# Reading the interface of a minibinder against a blue copper protein

The starting design is a 94-residue minibinder that lays helices 1 and 3 across the loops of its target, a blue (type 1) copper domain-containing protein from Geodermatophilaceae. Every structure and binding effect here is computed, not measured.

Target: MNGSPTRVRAAALAAAALLLAGCGGDDGGGGDSAPPVDPSLGTVTTGPDGVQEVTIETPDDYVFVPDSFEVAPGPVRLTVRSTAEQMVHNFRFTPGQGPAEIEEDIPLLEPGESATIEFEATTVGDYGFDCSFHLQLGQVGTMTVTG

Starting binder: SPGDFTDEQLEVLIDLLYRALHLARPPSPVSEEILARGERIAEILERHARRARSLEVRQLLRSLAYLARRIGRRTNNPEVRGLFREVLEIVEAQ

Predicted complex (target, then binder):
């Protein structure tokens, strides 16, 4: 687990997105493949309070799933859900990797934990995020605030 | 330089605490000594986080402090006691 950098991990496989599309449009009973990918991952839904809700996951690998998502300017409620069985993770917006700093973070996610942070995403642009335990191993992603 | 953790020391701290976490599974009755060591580790890391010049280091140290507390609250495993002693040796040397 530690000490072997996997710098060439292709965590951005489009296959998960294709499976979601197949499940959403055409589920004739054969589309319930395990392990199911939650089709709402990375999808923003604005709740009745006007807050943009989005969920991403992190498994037993140095990745976020998805590793990118988009929000409009405004309040965001982000949930990060660990599907790991062994790894611990965390979540933060990477300092210096965005048009503004977002200091709200999740300091620890144990296997199977979920945590939620709320923040204002006001300035348009790309905000890097990472797991600070695994930044050196490439566990990164991007939130885009669209104008 | 003196008093700051090097990248190598931070990687060692991550490794030691991950090993301790693994040994704390499944949870067992809390040991007062292990609890106290986890709290001590966390307090030292939080002190360093408050003095850190870099937001990046501050957030990592704060995350490691949370991890140490969580481990200390859930186990009586004597191997965790030993790993926490090793962590204390590193963090108290700074």
């Amino acid at each position: 687990m530690n000490g072997s950098p996997t710098r060439v991990r292709a965590a951005a496989l489009a296959a998960a997105a294709l499976l979601l599309a197949g499940c959403g449009g055409d589920d004739g009973g054969g589309g319930d493949s395990a392990p199911p990918v939650d089709p709402s991952l990375g999808t923003v839904t604005t709740g009745p309070d006007g807050v943009q809700e989005v969920t991403i996951e992190t498994p037993d690998d140095y990745v976020f799933v998805p590793d990118s998502f988009e929000v409009a300017p405004g309040p965001v409620r982000l949930t990060v859900r660990s599907t790991a069985e062994q790894m611990v993770h965390n979540f933060r917006f990477t300092p210096g990797q965005g048009p503004a700093e977002i200091e709200e973070d999740i300091p620890l996610l144990e296997p199977g934990e979920s945590a939620t942070i709320e923040f204002e995403a006001t300035t348009v642009g790309d905000y890097g995020f990472d797991c600070s335990f695994h930044l050196q191993l490439g566990q990164v992603g991007t939130m885009t605030v669209t104008g | 330089s003196p008093g700051d953790f090097t990248d190598e020391q931070l990687e060692v701290l991550i490794d030691l605490l991950y090993r301790a976490l693994h040994l704390a599974r499944p949870p067992s009755p809390v040991s007062e000594e292990i609890l106290a060591r986890g709290e001590r580790i966390a307090e030292i890391l939080e002190r360093h986080a408050r003095r850190a010049r870099s937001l990046e280091v501050r957030q990592l140290l704060r995350s490691l402090a949370y991890l140490a507390r969580r481990i200390g609250r859930r186990t009586n495993n004597p191997e965790v006691r030993g790993l926490f002693r090793e962590v204390l040796e590193i963090v108290e040397a700074q």

Hydrophobic contacts center on target Val88, Pro107, Leu108 and Phe133, with salt bridges around them. All mutations are in the binder, and each mutant is built on and compared with the incumbent, the best design so far.

## Arginine in place of Glu56

Glu56, on helix 3, holds target Arg92 through a salt bridge and a backbone hydrogen bond. In this model, arginine appears to leave the binder worse at binding the target. No reliable pose emerges, plausibly because like charges now meet.

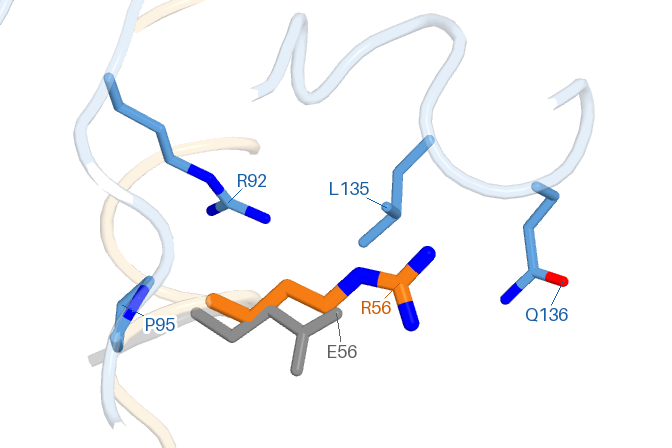
Arginine (orange) in place of Glu56 (gray), overlaid on the incumbent's pose near target Arg92 and Pro95 (blue). Dashes in these pictures mark polar contacts in a single prediction; the description keeps to bonds found in a majority of the models.

## Phenylalanine in place of Ser63

Ser63, on helix 3, hydrogen-bonds to target Asn90 and the Pro107 backbone, and lies against target Phe133. With phenylalanine, the predicted hold is far looser. The binder cannot be placed with confidence, suggesting this snug polar site has no room for a ring.

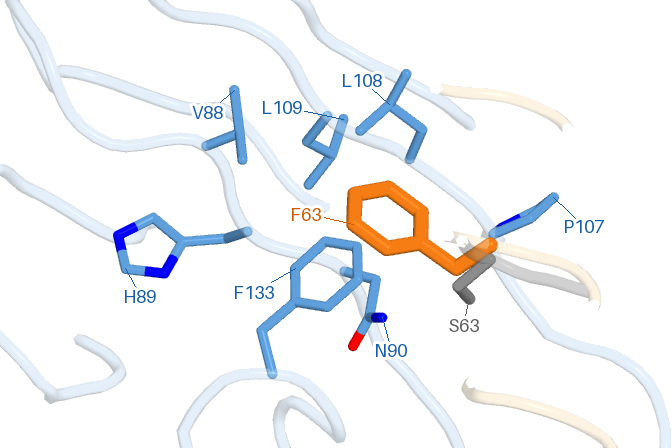
Phenylalanine in place of Ser63, overlaid near target Asn90, Pro107 and Phe133.

## Valine in place of Leu67

Leu67, on helix 3, grazes target Val88 and Leu108. Valine probably makes no difference to predicted binding. It rests on target Leu108 in a shifted pose, where gains and losses elsewhere may cancel.

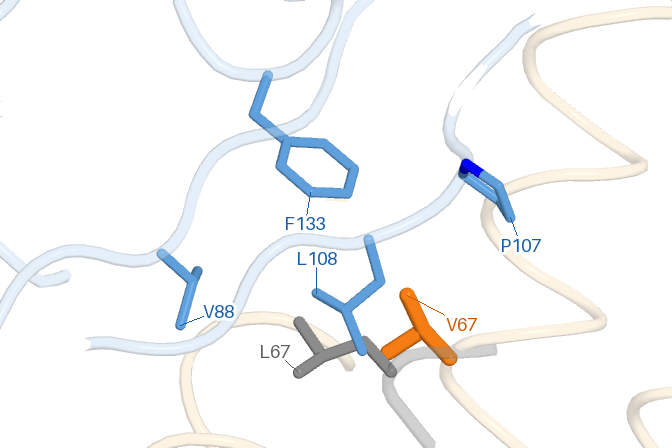
Valine in place of Leu67, near target Val88 and Leu108.

## Leucine in place of Tyr18, arginine in place of Glu56, alanine in place of Tyr66

Tyr18, on helix 1, contacts target Val88, Phe133 and His134. On helix 3, Glu56 pairs with target Arg92, and Tyr66 covers target Pro107 and Leu108. The modelled mutant binds far worse and has no dependable pose. Arg56 is unfavorable alone, but the others' share is unclear.

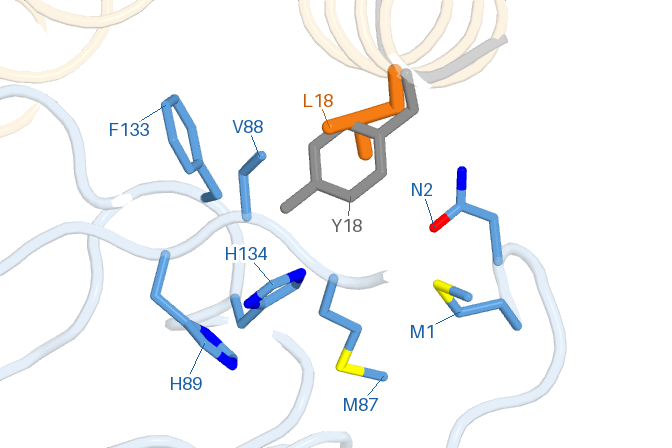
Leucine in place of Tyr18, overlaid near target Val88, Phe133 and His134.

## Aspartate in place of Leu60

Leu60, on helix 3, rests against target Ser132 and Phe133. Aspartate's predicted effect on the hold: far tighter. Asp60 forms a salt bridge with target Arg92 and a hydrogen bond with target Ser132, although Glu56 loses its backbone hydrogen bond. The carboxylate likely satisfies polar groups that leucine cannot. This mutant replaces the start as incumbent.

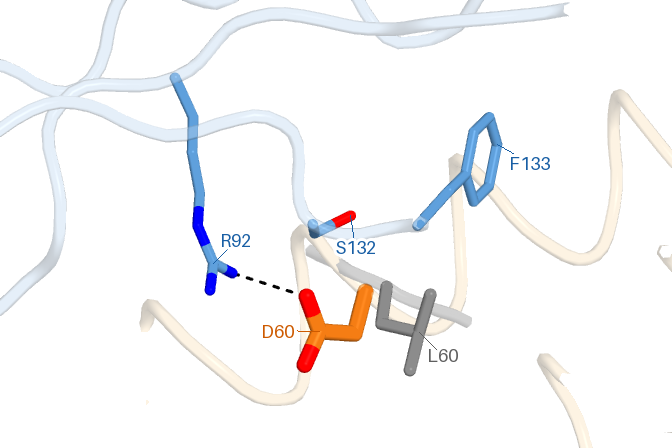
Aspartate in place of Leu60, near target Arg92, Ser132 and Phe133.

## Proline in place of Arg53

Arg53 lies in a loop and makes no lasting target contact. Proline probably impairs binding in the model. It makes none either, so contacts don't explain the result, though its rigidity might strain the loop.

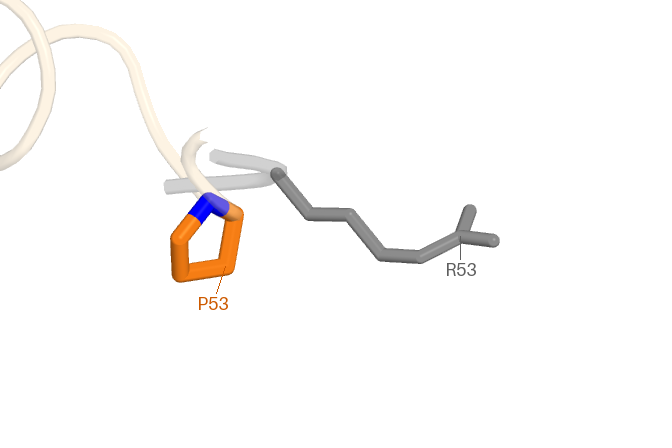
Proline in place of Arg53, with the old binder overlaid and no target residue nearby.

## Isoleucine in place of Arg25

Arg25, on helix 1, leans on target Gln86 and hydrogen-bonds to its backbone. In this model, isoleucine appears to make binding far worse. The pose becomes uncertain, perhaps because a short nonpolar side chain cannot supply that bond.

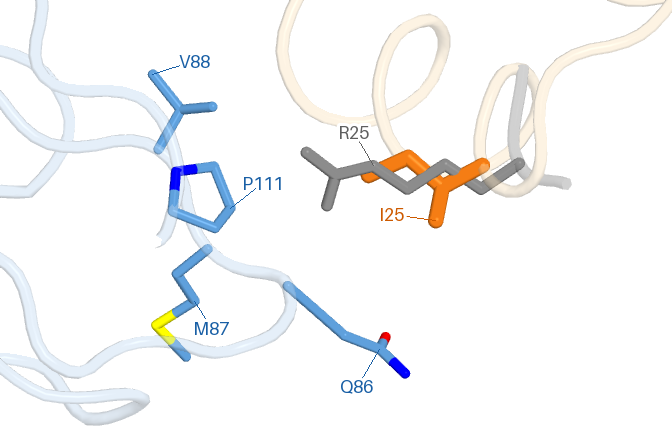
Isoleucine in place of Arg25, overlaid near target Gln86 and Pro111.

## Proline in place of Leu55, aspartate in place of Ser63, tryptophan in place of Arg70

Along helix 3, Leu55 touches target Pro95, Glu101 and Glu103, Ser63 bonds to target Asn90, and Arg70 pairs with target Glu110. The predicted hold is far looser, with no settled pose. Helix distortion, a buried charge or a lost salt bridge could each contribute.

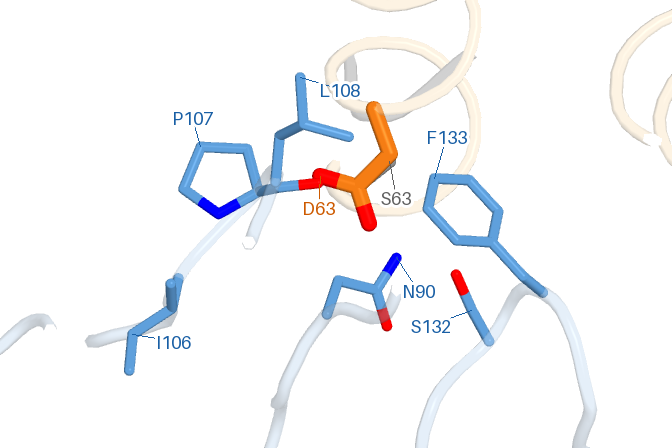
Aspartate in place of Ser63, overlaid near target Asn90 and Pro107.

## Histidine in place of Arg25, glutamate in place of Arg62, alanine in place of Leu64

Arg25 bonds to target Gln86. On helix 3, Arg62 pairs with target Asp105, and Leu64 brushes target Phe133. Together the mutations are expected to impair binding severely. No trustworthy pose results. Repulsion from target Asp105 is one possible cause, but nothing isolates it.

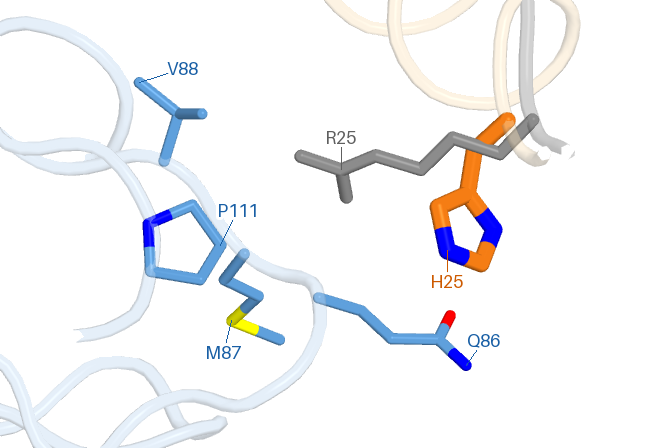
Histidine in place of Arg25, overlaid near target Gln86 and Pro111.

## Aspartate in place of Glu56

Glu56 pairs with target Arg92 and touches target Pro95. In this model, aspartate leaves the binder far worse at binding. It keeps the proline contact but loses the salt bridge, suggesting that reach matters as well as charge.

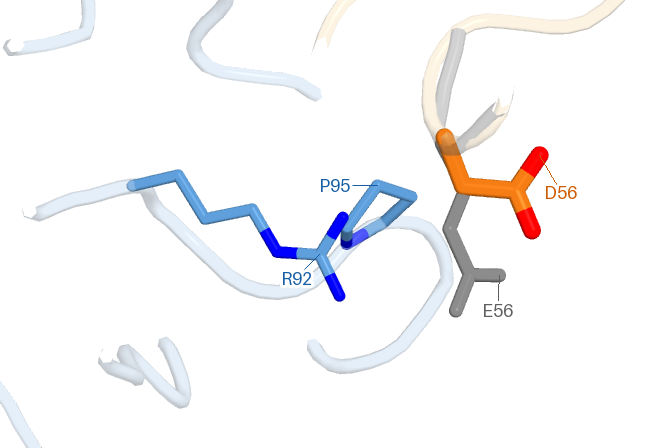
Aspartate in place of Glu56, near target Arg92 and Pro95.

## Methionine in place of Tyr18

Tyr18 hydrogen-bonds to target His134 and the Val88 backbone while touching target Phe133. Methionine's predicted effect on the hold: tighter. Met18 nestles against target Val88 and Phe133 without those bonds, and binder Ile14 loses its packing on that ring. The contacts don't explain the gain, though a flexible chain may fit more easily. Met18 joins Asp60 in the incumbent.

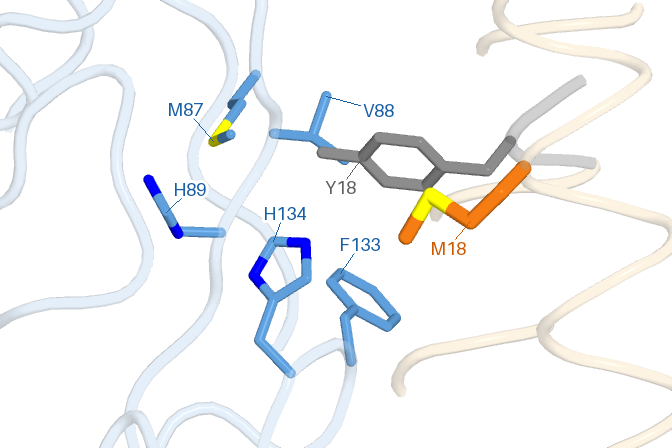
Methionine in place of Tyr18, near target Val88, Phe133 and His134.

## Tyrosine in place of Asp7, leucine in place of Arg25, valine in place of Glu56

Asp7, on helix 1, has no stable partner, while Arg25 holds target Gln86 and Glu56 holds target Arg92. This combination probably impairs modelled binding greatly. Tyr7 finds no partner, Leu25 only skims target Gln86, and Val56 retains just target Pro95. The lost polar contacts are likely causes, consistent with the single mutants.

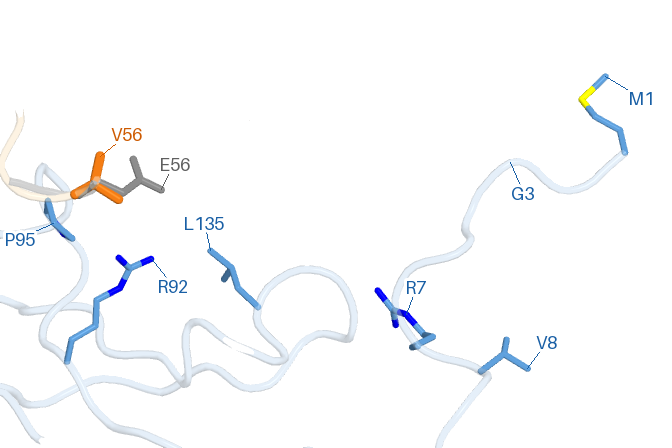
Valine in place of Glu56, near target Arg92 and Pro95.

## Leucine in place of Glu11, lysine in place of Leu64, phenylalanine in place of Tyr66

Glu11, on helix 1, hydrogen-bonds to target Gln136, Leu64 grazes target Phe133, and Tyr66 covers target Pro107 and Leu108. Modelled binding appears no better or worse. The pose shifts, with Leu11 on target Gln136 and Leu137, Lys64 on target Phe133, and Phe66 on target Leu108. New contacts may offset those lost.

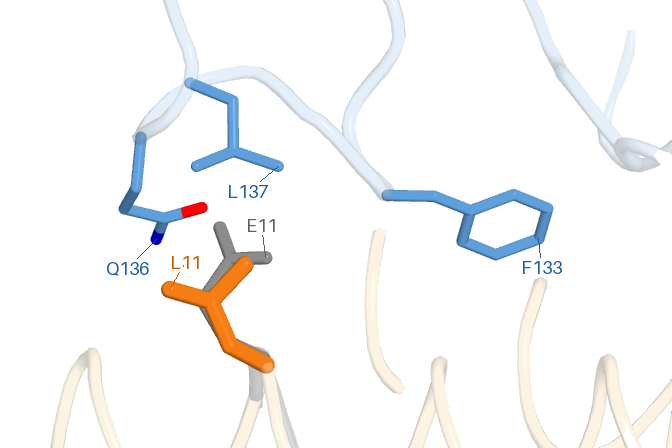
Leucine in place of Glu11, with the old binder overlaid, near target Gln136 and Leu137.

## Phenylalanine in place of Leu64

Leu64 only just reaches target Phe133. With phenylalanine, the predicted hold is neither tighter nor looser. The ring makes no persistent target contact, so this position seems peripheral.

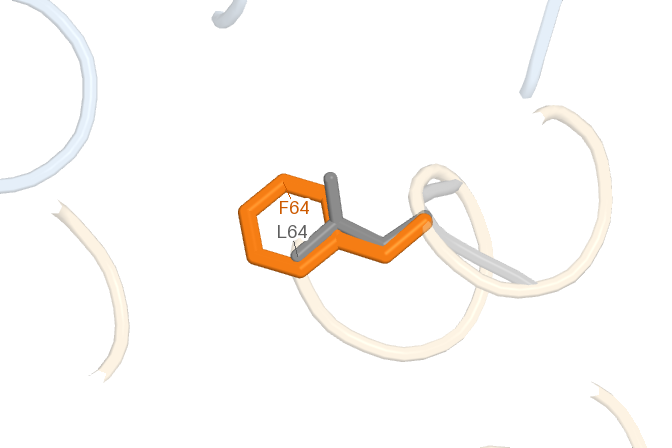
Phenylalanine in place of Leu64, with the old binder overlaid and no target residue nearby.

## Leucine in place of Met18

Met18 sits against target Val88 and Phe133. Leucine probably makes no difference to computed binding. It touches both only lightly, suggesting that close packing here is not essential. The incumbent keeps methionine.

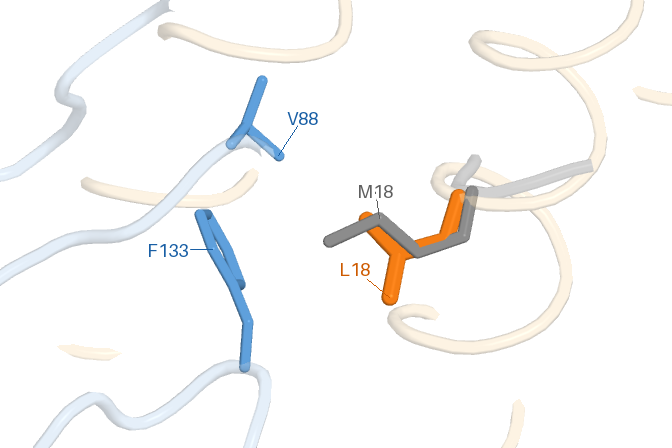
Leucine in place of Met18, near target Val88 and Phe133.

## Leucine in place of Arg62

Arg62 forms a salt bridge with target Asp105. In this model, leucine appears to make binding far worse. No convincing pose remains, likely because the target's carboxylate loses its positive partner.

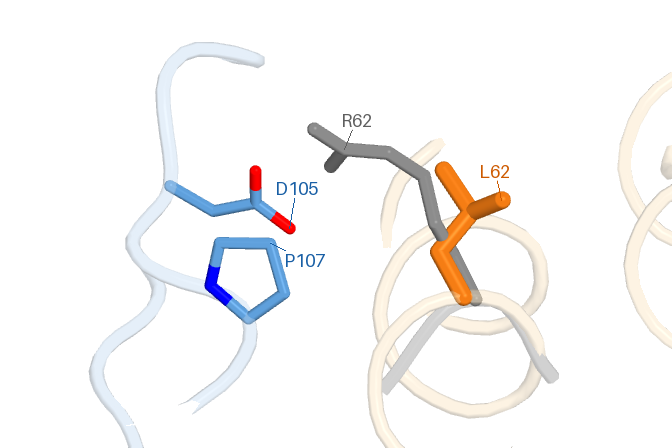
Leucine in place of Arg62, overlaid near target Asp105 and Pro107.

## Tryptophan in place of Ser63, methionine in place of Tyr66, tyrosine in place of Arg70

Ser63 bonds to target Asn90 and Pro107, Tyr66 covers target Pro107 and Leu108, and Arg70 pairs with target Glu110 and Glu113. Predicted effect on the hold: far looser, with no clear pose. Crowding at binder position 63 would fit the phenylalanine result, but the other mutations may contribute.

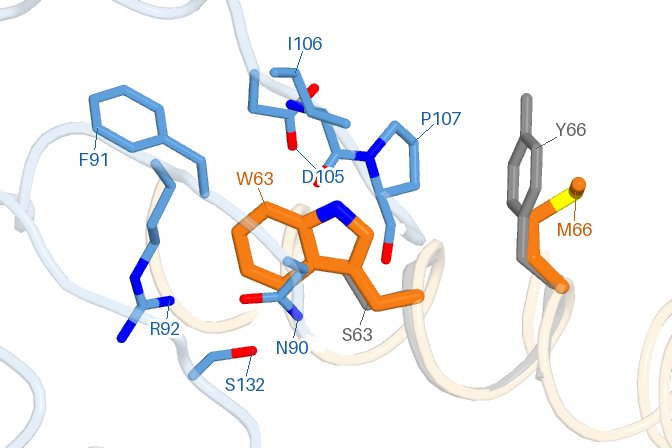
Tryptophan in place of Ser63 and methionine in place of Tyr66, overlaid near target Asn90 and Pro107.

## Glutamine in place of Ile14, glutamate in place of Leu21, phenylalanine in place of Leu64

On helix 1, Ile14 skims target Ser132 and Phe133, and Leu21 rests on target Val88. Leu64 brushes target Phe133. Together the mutations probably improve binding in the model. Gln14 hydrogen-bonds to the backbone of target Ser132 and Phe133, Glu21 stays on target Val88, and Phe64 has no lasting contact. Arg70 gains contact with target Val88 as Met18 loses it, and Arg74 loses its salt bridge to target Glu110. The new hydrogen bonds are a plausible cause, though no mutant isolates them. All three mutations are kept.

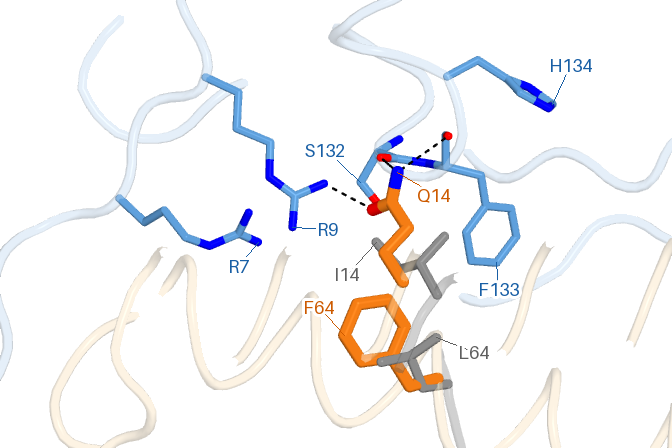
Glutamine in place of Ile14 and phenylalanine in place of Leu64, with target Ser132 and Phe133.

## The best design and what this target wants

That last mutant ranks highest and is predicted to bind far better than the start. It carries Gln14, Met18, Glu21, Asp60 and Phe64.

Final binder: SPGDFTDEQLEVLQDLLMRAEHLARPPSPVSEEILARGERIAEILERHARRARSLEVRQDLRSFAYLARRIGRRTNNPEVRGLFREVLEIVEAQ

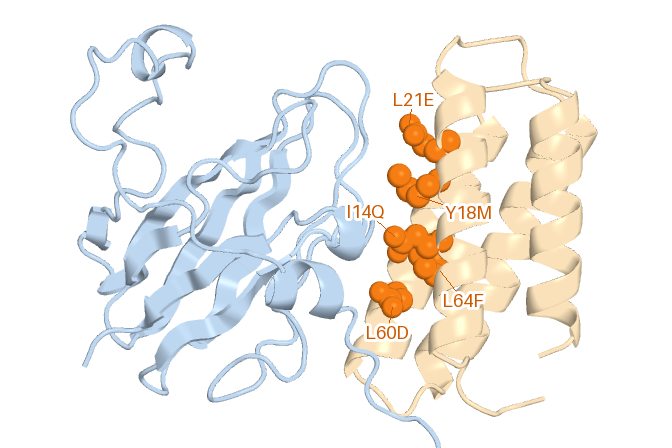
The final complex, with the target pale blue, the binder pale orange and side chains that differ from the start as orange spheres.

The predictions favor matched charges along binder helix 3. Glu56 has the length to reach target Arg92, Asp60 pairs with target Arg92 and Arg7 in the final model, and Arg62 meets target Asp105. Binder position 63 does best with small, polar serine. Tyr66 and Arg70 cover target Leu108, although neither is tested alone.

On helix 1, the predictions favor methionine or leucine at 18 and possibly a hydrogen-bonding side chain at 14. They also favor keeping Arg25: every mutant replacing it fares far worse, even though it is not among the final model's contacts. Binder positions 64 and 67 look more tolerant.

They argue against bulk at binder position 63, shortening or reversing the acid at 56, removing the positive charge at 62, and proline at 53.